The target was small ribosomal subunit protein eS6 from Archaea.

Target sequence: MAEVKLVLGSKTGKSYQAVSNLDSFLNKKIGDKLTNLEGFSGYEFEIKGGSDTSGFPMRRDIEGPGRRKPLLTSGAGVKIENRGEKRRKTIRGNTISLDTAQINLKVLTEGKKSLEEMFGKKEAVPAQVKE

Starting minibinder sequence: SEEEEIELFEDLLFTFRGFLQFLKQELSPEELRREAKRQKEIYYDTMREMGLTGPEYFRRMEEVVRRILQ

All structures and outcomes below were predicted computationally, and none was tested by experiment.

## Round 1

The first changes were F19Y+E41A+Y43F. Binder Phe19 had rested against target Ser51, Gly55 and Gln102, while binder Tyr43 hydrogen-bonded to that serine and touched target Pro57; Glu41 had no steady target contact. Introducing the changes was predicted to lower binding, so the starting design remained the baseline.

Tyr19 gained a hydrogen bond to the target's Gly55 backbone, but Phe43, lacking a hydroxyl, lost the serine bond. The salt bridge from binder Asp45 to target Lys89 also disappeared, and these losses may have outweighed the gain.

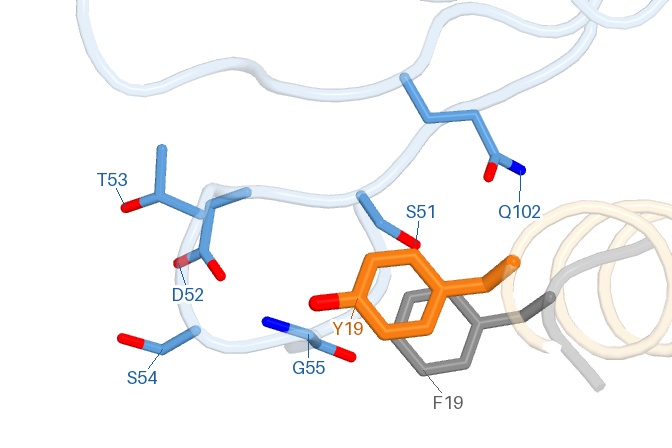
F19Y is shown with the old side chain gray, the new one orange, and target residues including Ser51, Gly55 and Gln102 blue. Dashes in these pictures mark polar contacts in a single prediction; the text follows the consensus of the predictions, so the two can differ.

## Round 2

E7M+T15L replaced a glutamate paired with target Arg60 and a threonine that touched target Gly50 and hydrogen-bonded to Gln102 and Asn104. The predicted effect on binding was negative. Leu15 reached target Pro57, but the salt bridge and hydrogen bonds were gone, suggesting that nonpolar contact was a poor exchange for them.

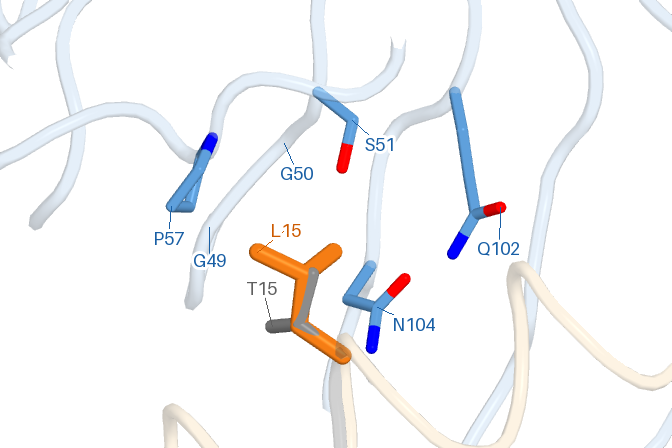
T15L is shown near target Gly50, Pro57, Gln102 and Asn104, with the old binder overlaid on the new pose.

## Round 3

F19Y+Y43H altered the binder rings beside target Gly55 and Pro57, respectively. The pair was computed to be favorable for binding and entered the baseline. Tyr19 hydrogen-bonded to the target loop backbone at Thr53 and Gly55, while His43 kept the proline contact but lost the bond to target Ser51. Better anchoring of the loop may have helped, although round 1 showed that F19Y did not guarantee a gain.

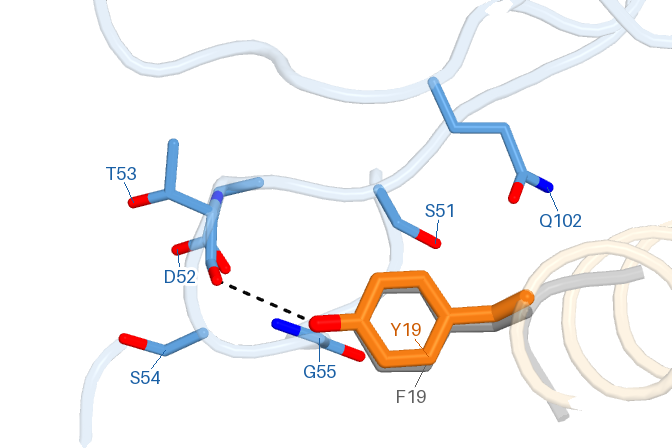
F19Y is shown beside target Thr53, Gly55 and Gln102.

## Round 4

E4R+L8D replaced a glutamate with no steady target contact and a leucine that grazed target Arg60. This variant was predicted to bind more tightly than the baseline and was carried forward. Asp8 took over the salt bridge to target Arg60 from binder Glu7. That pairing plausibly outweighed any repulsion from binder Arg4, which lay against the same arginine.

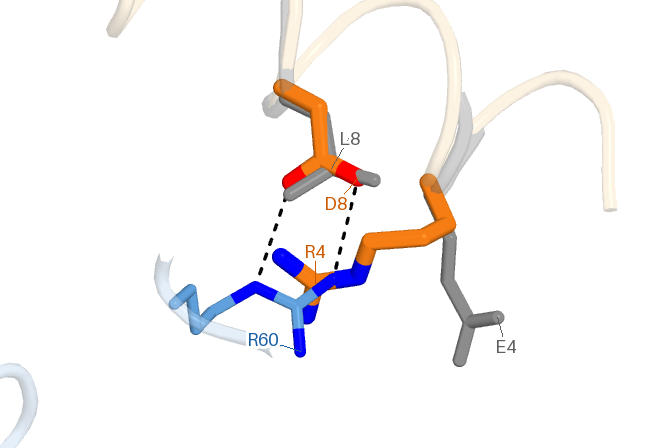
E4R+L8D is shown with target Arg60.

## Round 5

T15I+Y19F+M50W changed the threonine bonded to target Asn104, the tyrosine bonded to the target loop and a methionine against target Arg59. Introducing them lowered predicted binding sharply. The hydroxyl-mediated bonds vanished, as did the salt bridge from binder Glu49 to target Arg59. Lost polar contacts were a likely cause, though no single change could be blamed.

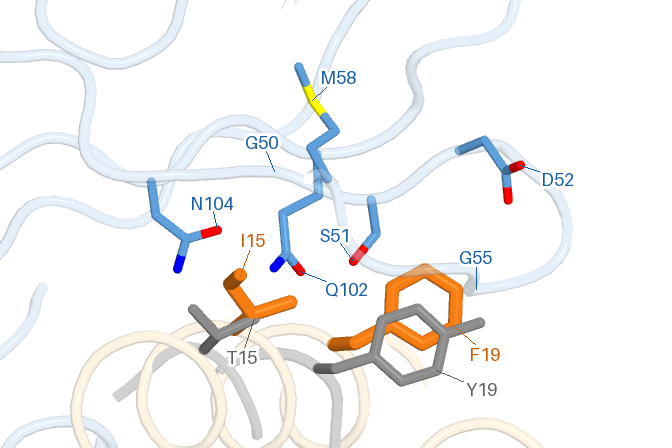
T15I+Y19F is shown among target Gly50, Gly55, Gln102 and Asn104.

## Round 6

Before R17N+I42A, binder Arg17 had brushed target Gln128, and binder Ile42 had leaned on target Phe56. The computed effect on binding was strongly negative. Asn17 made no steady target contact, while Ala42 still touched the phenylalanine. Alanine probably covered that ring less well, but the contacts did not explain so large a drop.

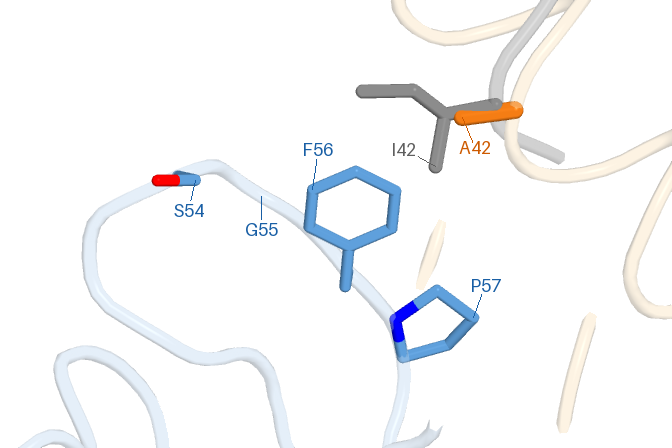
I42A is shown beside target Phe56 and Pro57.

## Round 7

R4E+Y19R replaced the arginine against target Arg60 and the tyrosine bonded to target Thr53 and Gly55. The pair was modelled as neutral for binding and was not retained. Glu4 only skimmed the target arginine, and Arg19 hydrogen-bonded to target Ser51, Gln102 and the Asp52 backbone, perhaps making up for the tyrosine's bonds.

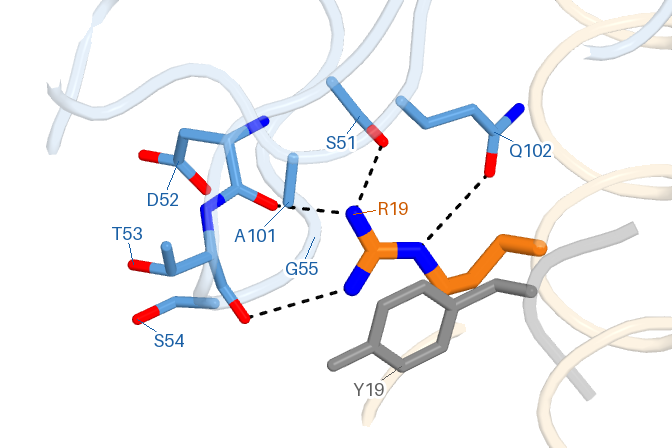
Y19R is shown with target Ser51, Asp52 and Gln102.

## Round 8

F14W+Y19G+T46V altered a phenylalanine lying on target Val7, Gly9, Ser15 and Asn104, the loop-binding tyrosine, and a threonine against target Pro57. The variant was predicted to bind about as tightly as the baseline, which stood. Trp14 extended to target Lys48, Leu105 and Lys106, and Val46 added target Arg59. These gains may have offset Gly19, which kept only its backbone bond to target Gln102.

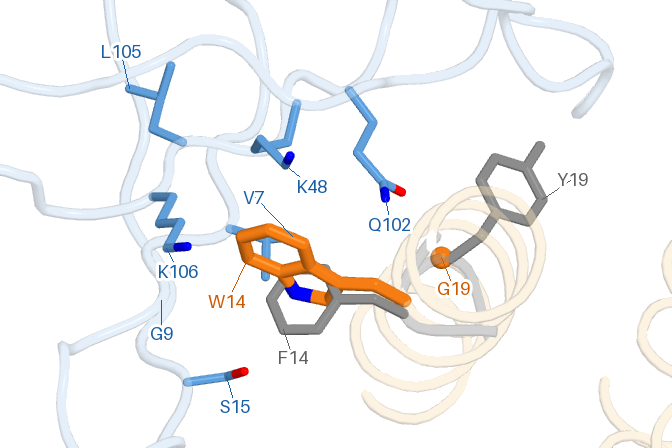
F14W+Y19G is shown with target Val7, Lys48, Gln102 and Leu105.

## Round 9

R4D+Q39S exchanged the arginine beside target Arg60 and a glutamine hydrogen-bonded to the target's Ser54 backbone. Introducing the pair was predicted to lower binding. Neither shorter side chain held a steady contact, and binder Tyr19 lost its loop hydrogen bonds, suggesting a looser hold on that loop.

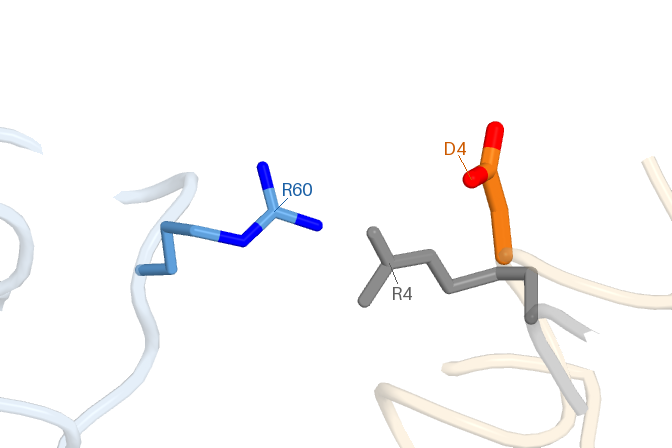
R4D is shown with target Arg60.

## Round 10

F14W+G18T+Q39V changed the phenylalanine on the target's strands, a glycine just reaching target Val7 and Gln102, and the glutamine bonded to target Ser54. The predicted effect on binding was positive, and all three joined the baseline.

Trp14 added contacts with target Lys48 and Leu105 and a hydrogen bond to Ser15. Thr18 settled against target Val7 and hydrogen-bonded to Gln102 and Asn104. Fuller coverage of the strands probably outweighed the bonds lost from binder position 39 to target Ser54 and from binder Thr15 to target Asn104.

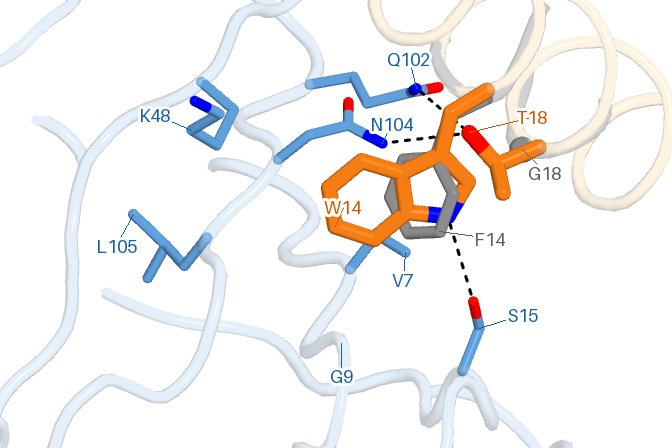
F14W+G18T is shown with target Val7, Ser15, Lys48, Gln102 and Asn104.

## Round 11

D11L+T18S replaced an aspartate salt-bridged to target Lys48 and the threonine bonded to target Gln102 and Asn104. The pair was computed to be neutral for binding and was set aside. Leu11 still touched the lysine, and Ser18 kept the asparagine bond. A restored salt bridge from binder Glu7 to target Arg60 may have balanced the polar contacts lost.

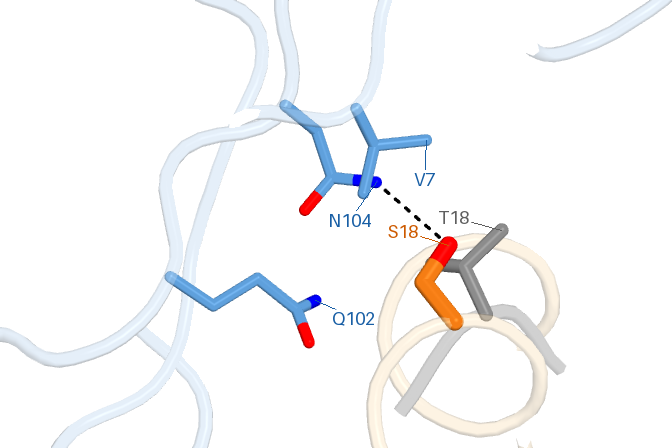
T18S is shown with target Val7, Gln102 and Asn104.

## Round 12

W14V+Q21S altered the tryptophan spanning the target's strands and a glutamine in marginal contact with target Gln17. This variant was predicted to bind less tightly than the baseline. Val14 only grazed target Asn104, to which binder Thr18 no longer bonded. Valine was probably too small to cover this surface.

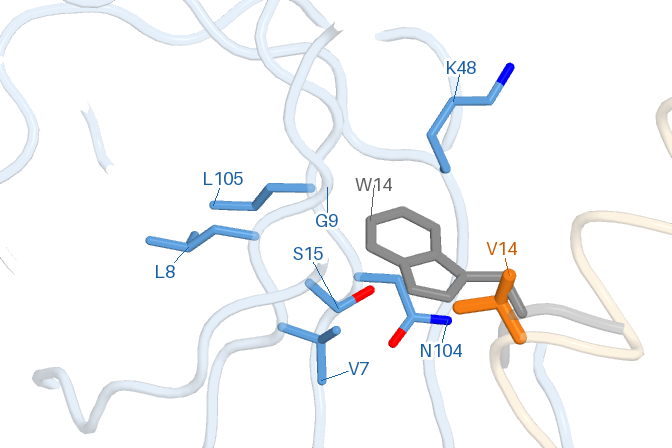
W14V is shown with target Val7, Ser15, Lys48 and Asn104.

## Round 13

W14M+F22I+R67E changed the same tryptophan, a phenylalanine against target Lys5, Val7, Gln17 and Gln102, and an arginine with no steady target contact. Introducing them lowered modelled binding. Met14 found no stable partner, and Ile22 retained only target Lys5 and Gln17, consistent with a cost for losing aromatic coverage of the strands.

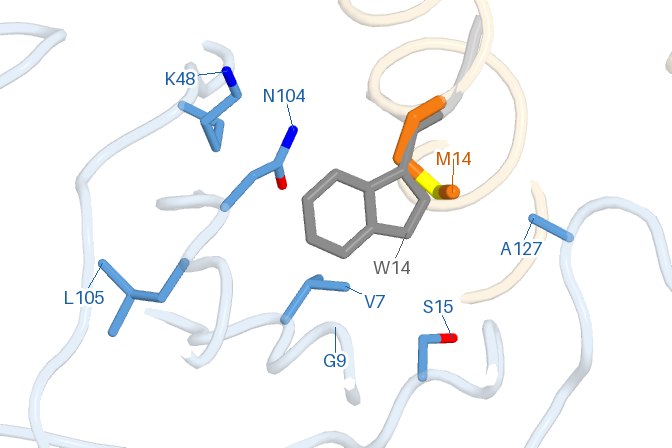
W14M is shown with target Val7, Ser15, Lys48 and Leu105.

## Round 14

Q21Y+V39Y+E49G replaced residues lightly touching target Gln17 and Gly55, and a glutamate salt-bridged to target Arg59 and Lys89. The computed effect on binding was negative. Tyr21 engaged target Ala124 through Pro126, and Tyr39 rested on target Gly55. These contacts, partly with a possibly flexible tail, apparently did not repay the lost salt bridges.

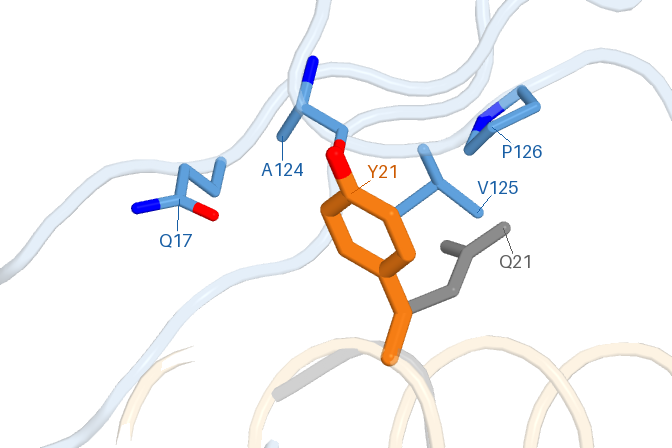
Q21Y is shown with target Gln17, Ala124, Val125 and Pro126.

## Round 15

W14Y+Q25L+E49A altered the strand-covering tryptophan, a glutamine hydrogen-bonded to target Gln17, and the glutamate paired with target Arg59 and Lys89. The set was predicted to be highly unfavorable for binding. Tyr14 retained target Val7, Ser15 and Asn104 but covered less, while Leu25 and Ala49 could not make their predecessors' polar contacts. The losses probably compounded.

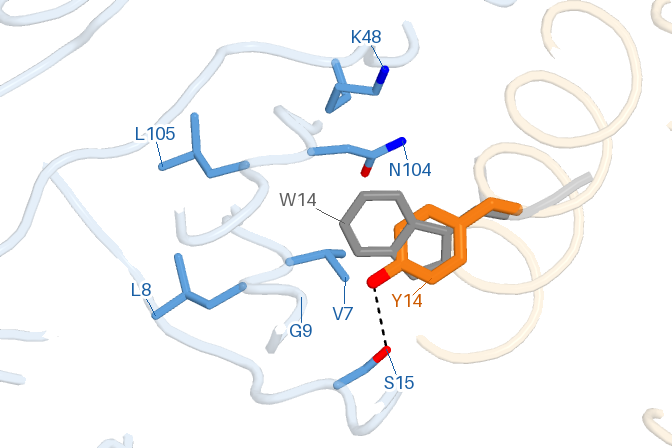
W14Y is shown with target Val7, Ser15 and Asn104.

## Round 16

Y19R+E26N+D45K changed the loop-binding tyrosine, a glutamate paired with target Lys5, and an aspartate skirting target Lys89. The variant was expected to bind less tightly than the baseline. Arg19 bonded to the target backbone at Asp52 and Thr53, but Asn26 and Lys45 of the binder made no steady contact, and its Glu49 lost the bridge to target Lys89. Because Y19R had been tolerated in round 7, losing negative charge near the target lysines seemed the likelier cause.

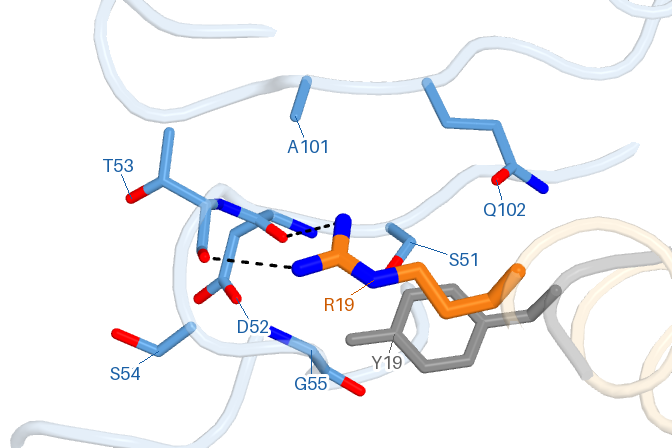
Y19R is shown with target Asp52, Thr53 and Gln102.

## Round 17

F22I+H43Y replaced the phenylalanine against target Lys5, Val7, Gln17 and Gln102, and the histidine on target Pro57. The predicted effect on binding was neutral, leaving the baseline unchanged. Ile22 gave up only target Val7 and Tyr43 kept the proline contact, although binder Tyr19 lost its bond to target Thr53. Largely preserved packing probably explained the tolerance, which also pointed to W14M as the costlier change in round 13.

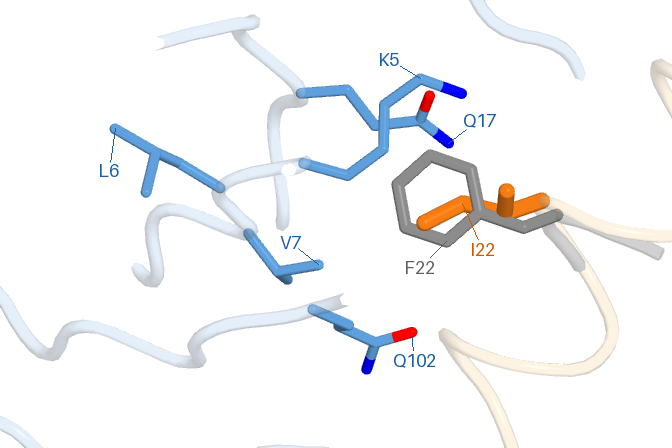
F22I is shown with target Lys5, Val7, Gln17 and Gln102.

## Final design

The best design came from round 10 and carried E4R+L8D+F14W+G18T+F19Y+Q39V+Y43H. It was predicted to bind far better than the starting design, with a confidently modelled interface.

Final sequence: SEEREIEDFEDLLWTFRTYLQFLKQELSPEELRREAKRVKEIHYDTMREMGLTGPEYFRRMEEVVRRILQ

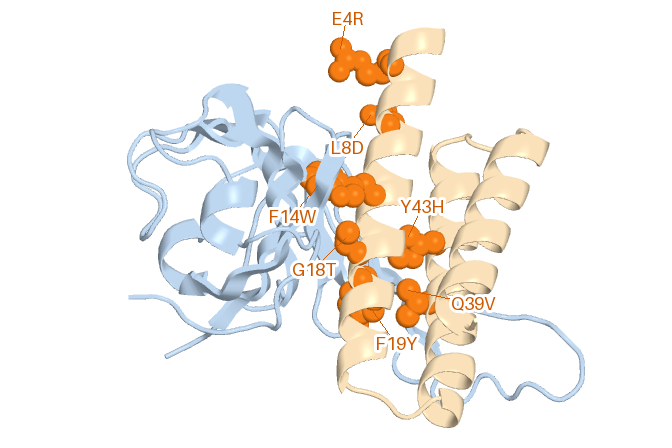
The final complex is shown with the target pale blue, the binder pale orange, and side chains that differ from the start as orange spheres.

## What the predictions favored

On the binder's first helix, the predictions favored tryptophan at position 14 across the target's strands, small hydroxyl-bearing residues at 15 and 18 near target Gln102 and Asn104, and a bulky hydrophobic residue at 22. Tyrosine at 19 suited the target loop backbone, although arginine and glycine were tolerated in some combinations. On the second helix, they favored Ile42 against target Phe56 and histidine or tyrosine at 43 against target Pro57.

Around this core, the favored design paired binder Asp8 with target Arg60, binder Glu26 with target Lys5, and binder Glu49 with target Arg59 and Lys89. Added negative charge did not help everywhere, as neither variant replacing binder Arg4 with an acid improved.

The predictions argued against smaller replacements for Trp14 or Ile42, aliphatic replacements for Thr15, and removal of the binder's acids at 26 and 49. Every round combined changes, so these preferences for individual positions remained inferences.